# Side-chain edits in a minibinder against a plasmid stabilization system protein

The target was a plasmid stabilization system protein from Bacteroidota.

Target sequence: MTVLYTAWAKNQLREIYNYYKEIGSSKKGRKIRISIHKKVLKLKAFPFLGREEELLSVLGQGHRYIVEGQYKIIYRIIEDNVYITDIFDARRNPDLMMP

Starting binder sequence: GKTHAQIEIRSAGLYQLALYIKSIYEKSGVKSKKKFKEFLKYGLFVYRNQPEKAKKIFKKYFDKIKKAKTKKEKIKLFDELLKEIRKEYEKLLQ

The two are predicted to dock like this:
């Protein structure tokens, strides 16, 4: 299977890196990006590795997730592709999440 | 199948919106999983099709719910929110 990141998911990775760069920890930001990507690459061989995302089940679109550290990675399987649709810090306050 | 561009547009910010919707439900004090699932279903659907309208509706009611001083008023505001977003959902099904 082919793994593809949506523009939204790529931007979320950039924001994670920028946060660590801004607090003087750009090396940690790079390591986090690499670890997330390594976890995501496992989906090429094991697309059902993640659990179903119950919060999005009402859409009936087969959203799943995997976890790397404190980061949650949301994805869908569509034909022969795994689409990474979101990546976010699971510790964030949901009251401040408005896209 | 769907194009990559369509998947990108329809997926952008959807999960984080779902978390925001859950937060509104939790802060309302409403204890109805049925109402939560309806709110989530209608809210995500309206957002995918008319995101700016959905954002205005959610922000209006969330601000009111956070400012309300009684549980009864928070529940009333949540029920009004659910009615408004359901109306928009139904318009989109026509």
């Amino acid at each position: 299977m082919t793994v593809l990141y949506t523009a939204w998911a790529k931007n979320q990775l950039r924001e994670i890196y920028n946060y660590y760069k801004e607090i003087g920890s750009s090396k940690k930001g790079r390591k986090i990006r690499i670890s997330i990507h390594k976890k995501v690459l496992k989906l090429k061989a094991f697309p059902f590795l993640g659990r179903e995302e119950e919060l999005l089940s009402v859409l009936g679109q087969g959203h799943r997730y995997i976890v790397e550290g404190q980061y949650k990675i949301i994805y869908r399987i569509i034909e022969d592709n795994v689409y990474i649709t979101d990546i976010f810090d699971a510790r964030r306050n949901p009251d401040l999440m408005m896209p | 199948g769907k194009t990559h561009a369509q998947i990108e547009i329809r997926s952008a910010g959807l999960y984080q919106l779902a978390l925001y919707i859950k937060s509104i439900y939790e802060k309302s004090g409403v204890k109805s999983k049925k109402k939560f699932k309806e709110f989530l279903k209608y809210g995500l659907f309206v957002y995918r099709n008319q995101p700016e309208k959905a954002k205005k509706i959610f922000k209006k009611y969330f601000d009111k719910i956070k400012k309300a001083k009684t549980k009864k008023e928070k529940i009333k505001l949540f029920d009004e929110l659910l009615k408004e977003i359901r109306k928009e959902y139904e318009k989109l099904l026509q």

All structures and binding outcomes described here were predicted by computation, and none was measured.

## Helices 3 and 2 near the target's leucines

The first variant carried Phe45Thr in helix 3 of the binder, where the phenylalanine had made no consistent contact with the target. Versus the running best, then the starting design, it was predicted to bind better. Thr45 only grazed the target's Leu59, so direct contacts did not explain the gain. Removing a bulky ring may have let the helix settle more comfortably beside the target. The edit was carried forward.

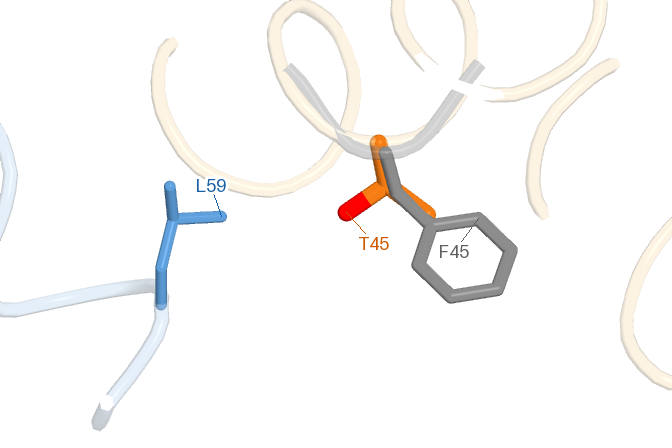
Phe45Thr beside the target's Leu59, with the old side chain in gray, the new one in orange and the target residue in blue. Dashes in these pictures mark polar contacts in a single prediction; the discussion ignores those that don't recur across predictions.

Tyr15Glu changed a helix 2 residue that had rested against the target's Glu53, Leu56, Lys72, Ile74, Asp86 and Phe88 and hydrogen-bonded to Lys72. Carrying this edit, the binder formed a modelled interaction that matched that of the running best. Glu15 kept most of those neighbours and made a salt bridge with Lys72, but it also brought a negative charge close to Glu53. Attraction and repulsion may have roughly cancelled. Tyr15 stayed.

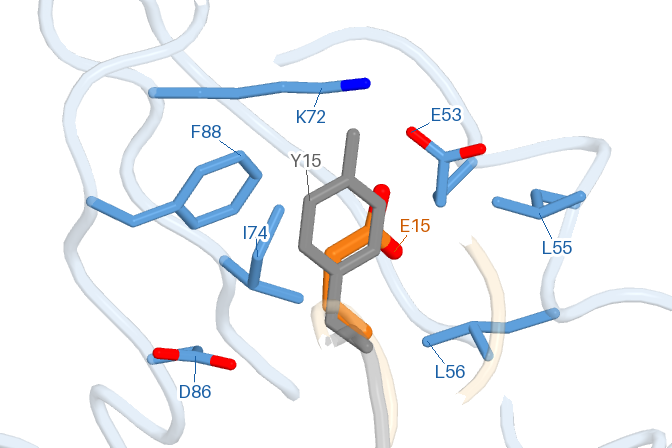
Tyr15Glu among the target's Glu53, Leu56, Lys72, Ile74, Asp86 and Phe88.

## From the binder's amino terminus into helix 2

In helix 1, Glu8Ile replaced a glutamate that had lain against the target's Thr6 and Ala7 and hydrogen-bonded to the backbone of Ala7. According to the prediction, the edit made the binder worse at holding the target. Ile8 touched only Thr6. A hydrocarbon side chain cannot accept a hydrogen bond, so the loss probably came from depriving the target's backbone of its partner. Glu8 was retained.

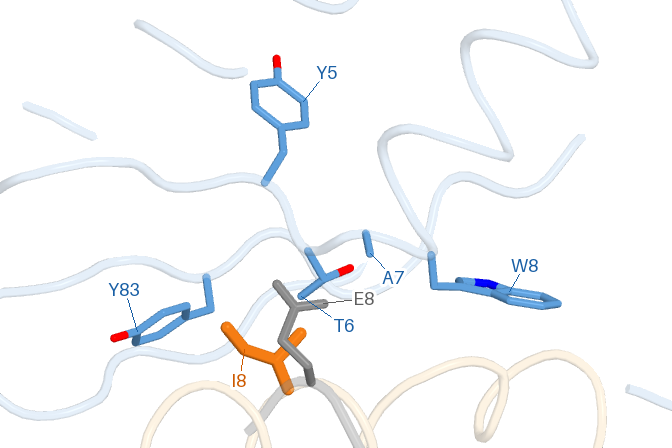
Glu8Ile with the target's Tyr5, Thr6, Ala7, Trp8 and Tyr83.

Lys2Glu reversed a charge in the binder's amino-terminal loop, where the lysine had had no lasting contact with the target. With this edit in place, the target was predicted to be engaged far better than by the running best. Glu2 formed a salt bridge with the target's Arg76. The likely reason for the large gain was that a charge the arginine would repel had become one it attracted. This variant became the running best, now holding Phe45Thr and Lys2Glu.

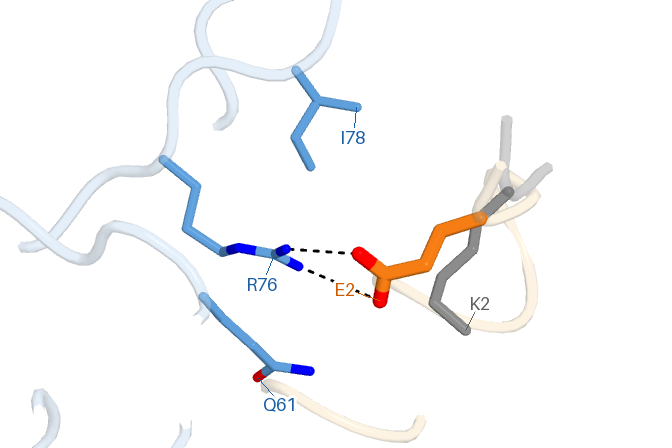
Lys2Glu near the target's Gln61, Arg76 and Ile78.

Gln16Ser shortened a helix 2 side chain that had touched the target's Trp8, Phe88 and Met97 and hydrogen-bonded to its Gln12. Introduced into the running best, the edit produced no net change in computed binding. Ser16 kept only the Met97 contact. The glutamine's other interactions may have been worth little once the cost of ordering and dehydrating a flexible polar side chain was paid. The edit was not adopted.

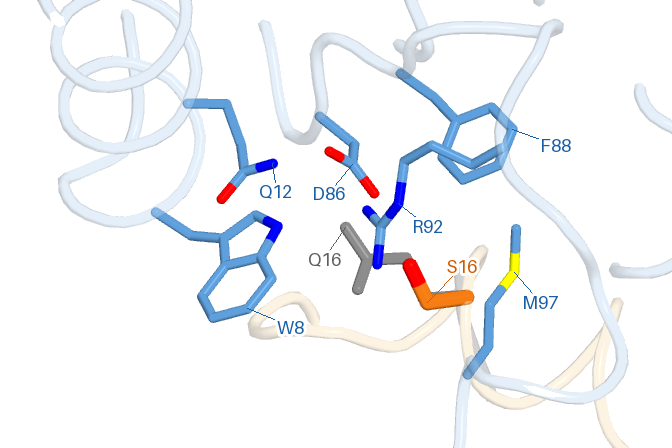
Gln16Ser with the target's Trp8, Gln12, Phe88 and Met97.

Also in helix 2, Leu14Val altered a leucine that had nestled against the target's Leu56 and Leu59. Versus the running best, this variant was predicted to bind worse. Val14 scarcely reached either leucine. Contacts appeared elsewhere, from the binder's Gln16, Leu17 and Arg48 to the target's Arg92, Pro99 and Leu59 respectively, but did not compensate. Valine is shorter than leucine and less suited to a helix, and it probably left this hydrophobic patch underfilled. Leu14 remained.

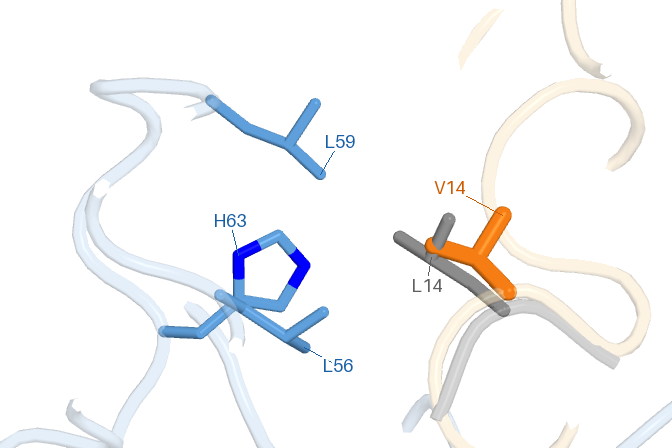
Leu14Val facing the target's Leu56, Leu59 and His63.

Ala12Pro fell in the loop between helices 1 and 2, where the alanine had sat against the target's Trp8. Carrying it, the binder formed a predicted interaction weaker than that of the running best. Pro12 only brushed Trp8. The binder's Leu14 also lost the target's Leu56 and Leu59, and Glu8 no longer fitted closely against the target's Ala7, although Gln16 gained hydrogen bonds to the target's Asp86 and Arg92. Proline restricts the backbone, so it may have reshaped the turn and displaced residues on both sides. The edit was dropped.

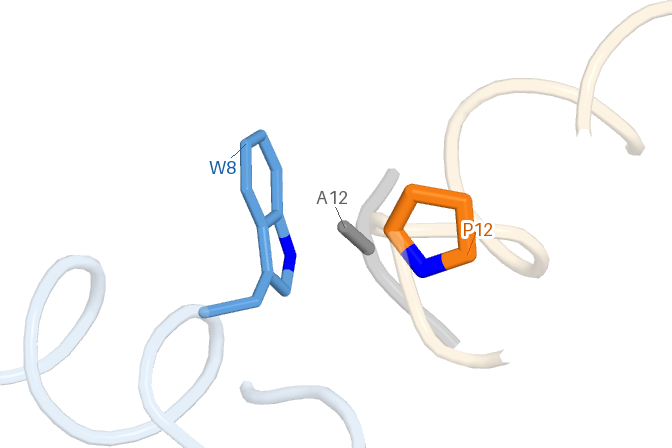
Ala12Pro next to the target's Trp8.

Glu8Arg returned to the helix 1 glutamate that had touched the target's Thr6 and Ala7 and bonded to the Ala7 backbone. According to the prediction, it made the binder far worse at holding the target. Arg8 made only glancing contact with the target's Leu4, Thr6 and Tyr83. The binder's Ser11 and Gln16 gained hydrogen bonds, but its Leu14 and Lys55 lost close contact with the target's Leu59 and Pro99 respectively. Like isoleucine, arginine could not replace glutamate as a hydrogen-bond acceptor, and its length and opposite charge may have added to the damage. Glu8 again stayed.

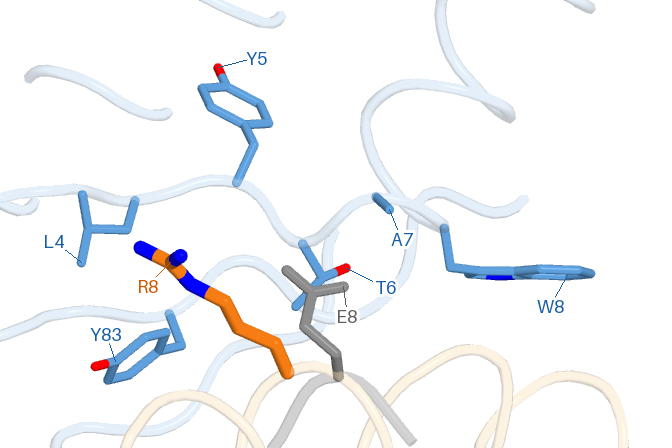
Glu8Arg with the target's Leu4, Thr6, Ala7 and Tyr83.

Leu19Pro lay within helix 2, where the leucine had contacted the target's Leu55, Phe88 and Met97. With this edit in place, the modelled target was engaged far worse than by the running best. Pro19 still met Leu55 and Met97 but lost Phe88, and the binder's Leu40 parted from the target's Val58, while its Gln16 and Leu44 picked up contacts. Proline lacks the backbone amide hydrogen that a helix uses, so it probably strained helix 2 as well as removing hydrophobic bulk. The variant was set aside.

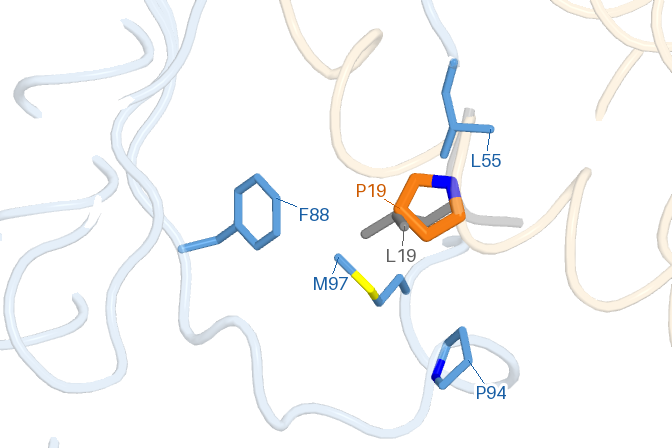
Leu19Pro among the target's Leu55, Phe88, Pro94 and Met97.

## Across the target's strands

Ser11Asp placed a charge in helix 1, where the serine had touched the target's Thr85. Introduced into the running best, it produced no net change in predicted binding. Asp11 kept that contact and added a hydrogen bond to the target's His63 and a salt bridge with its Arg76. The cost of drawing a carboxylate out of water may have offset these bonds, particularly as Arg76 already had a partner in the binder's Glu2. Ser11 was kept.

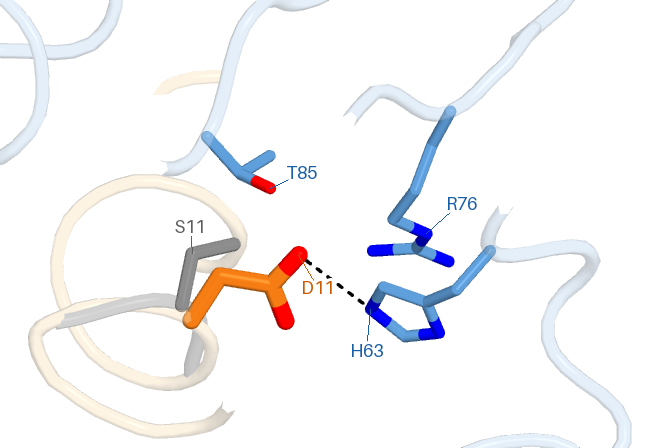
Ser11Asp beside the target's His63, Arg76 and Thr85.

Tyr15Phe removed the hydroxyl from the helix 2 tyrosine, which had hydrogen-bonded to the target's Lys72 and lain among its Glu53, Ile74, Asp86 and Phe88. Versus the running best, the variant was expected to bind about equally well. Phe15 lost the hydrogen bond, kept the surrounding contacts and also reached the target's Leu56. Elsewhere, the binder's Gln16 lost Phe88, and its Tyr20 and Phe62 lost the target's Asp95. Together with Tyr15Glu, this suggested that occupying the site mattered more than the hydroxyl did. The running best was unchanged.

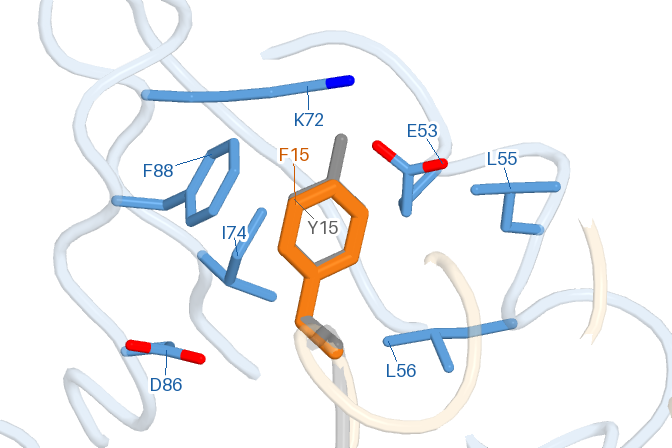
Tyr15Phe among the target's Glu53, Leu56, Lys72, Ile74, Asp86 and Phe88.

His4Arg changed a helix 1 histidine that had leaned on the target's Tyr83 and hydrogen-bonded to it. Carrying this edit, the binder formed a computed interaction on a par with that of the running best. Arg4 still lay against Tyr83 but bonded instead to the backbone of the target's Tyr5. This looked like an even exchange of polar partners, and His4 remained.

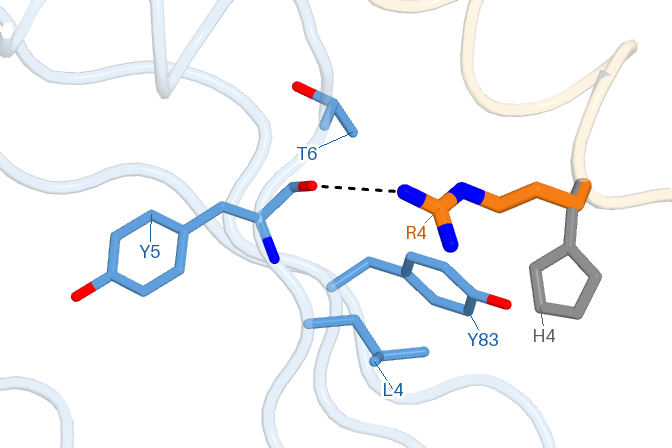
His4Arg with the target's Leu4, Tyr5, Thr6 and Tyr83.

## Helices 3 and 4, the target's Gln61 loop and its tail

In helix 3, Arg48Leu replaced an arginine that had hydrogen-bonded to the target's Gln61. According to the prediction, the edit made the binder no better or worse at holding the target. Leu48 gave up that bond and settled against the target's Leu59, while the binder's Leu44 gained contact with the target's Leu56. Added hydrophobic contact plausibly balanced the lost polar one. The edit was not carried forward.

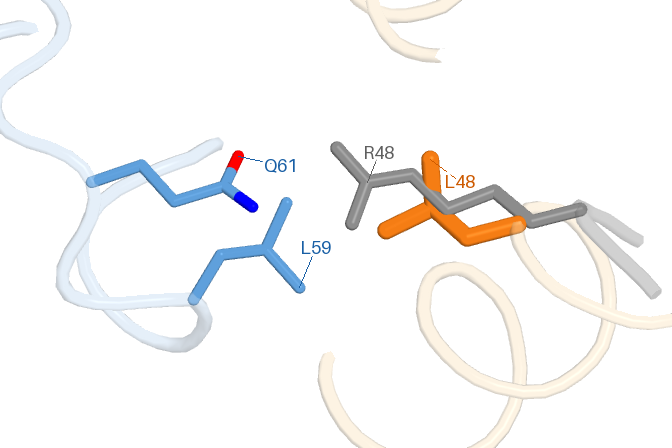
Arg48Leu near the target's Leu59 and Gln61.

Phe58Arg, in helix 4, replaced a ring that had rested on Met98 in the target's carboxy-terminal tail. With it in place, the target was predicted to be engaged as well as by the running best. Arg58 hydrogen-bonded to the backbone of the target's Pro99. Meanwhile the binder's Lys55 lost its close fit with Pro99, and its Tyr20 and Phe62 lost the target's Asp95. The new bond may simply have made up for the lost packing. Phe58 stayed.

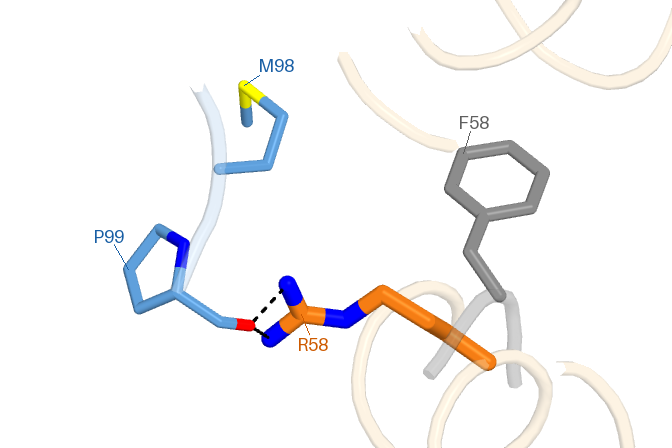
Phe58Arg beside the target's Met98 and Pro99.

Arg48Gln put a neutral amide in place of the helix 3 arginine that had bonded to the target's Gln61. Introduced into the running best, it produced a gain in predicted binding. Gln48 kept the hydrogen bond, and the binder's Leu17, Tyr20 and Leu44 gained contacts with the target's Pro99, Met97 and Leu56 respectively. Some packing was lost at the binder's His4, Glu8 and Gln16. Leucine had also removed the charge, without benefit, so the advantage may have lain in a shorter, neutral side chain that could still bond to Gln61. The edit joined Phe45Thr and Lys2Glu in the running best.

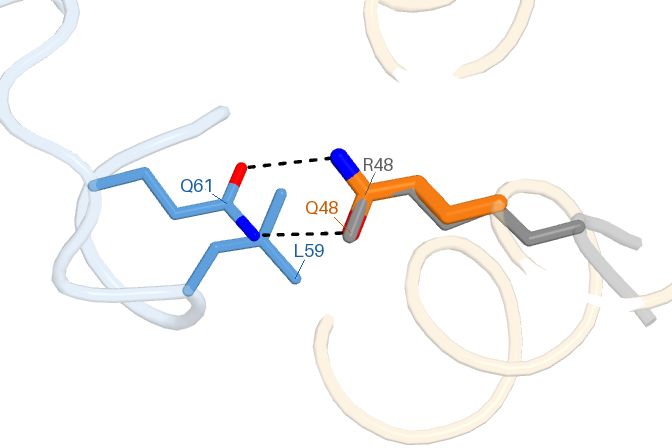
Arg48Gln near the target's Leu59 and Gln61.

Lys55Tyr changed a helix 4 lysine that had lain along the target's Met98 and hydrogen-bonded to the backbone of its Pro99. Versus the running best, the variant was predicted to bind about equally well. Tyr55 rested against Pro99 without the hydrogen bond, and the binder's Leu17 and Tyr47 lost touch with that proline, while its His4 and Gln16 regained contacts. The ring seemed to redistribute contacts with little net benefit, and Lys55 was retained.

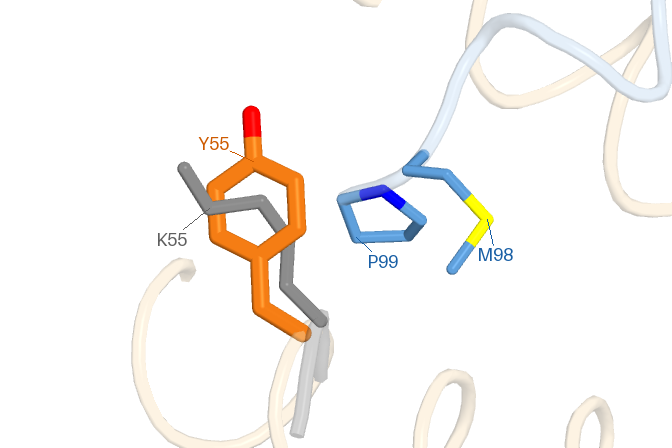
Lys55Tyr beside the target's Met98 and Pro99.

## The whole interface

The best design overall combined Lys2Glu, Phe45Thr and Arg48Gln. It was predicted to bind far better than the starting design, and its interface was modelled with confidence.

Final binder sequence: GETHAQIEIRSAGLYQLALYIKSIYEKSGVKSKKKFKEFLKYGLTVYQNQPEKAKKIFKKYFDKIKKAKTKKEKIKLFDELLKEIRKEYEKLLQ

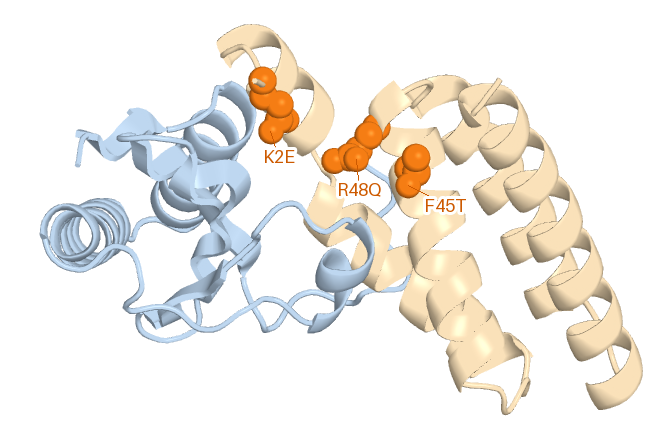
The whole final complex, with the target in pale blue, the binder in pale orange and the side chains changed by Lys2Glu, Phe45Thr and Arg48Gln as orange spheres.

The predictions favored a hydrophobic face on an intact helix 2, with Leu14 reaching the target's Leu56 and Leu59, and Leu19 meeting its Leu55, Phe88 and Met97. In the preceding turn, they preferred alanine to proline at binder position 12, against the target's Trp8. Around this core they favored specific polar partners: glutamate at position 2 for the target's Arg76, glutamate at 8 for the backbone of its Ala7, and neutral glutamine at 48 for its Gln61. At position 45, the small threonine was preferred to phenylalanine.

Binder positions 4, 11, 15, 16, 55 and 58 tolerated the edits tried, and a new hydrogen bond or salt bridge there did not by itself improve predicted binding. The changes to avoid, according to the predictions, were proline at 12 or 19, a shorter side chain at 14, and a residue at 8 unable to accept the backbone hydrogen bond, especially a long, positively charged one.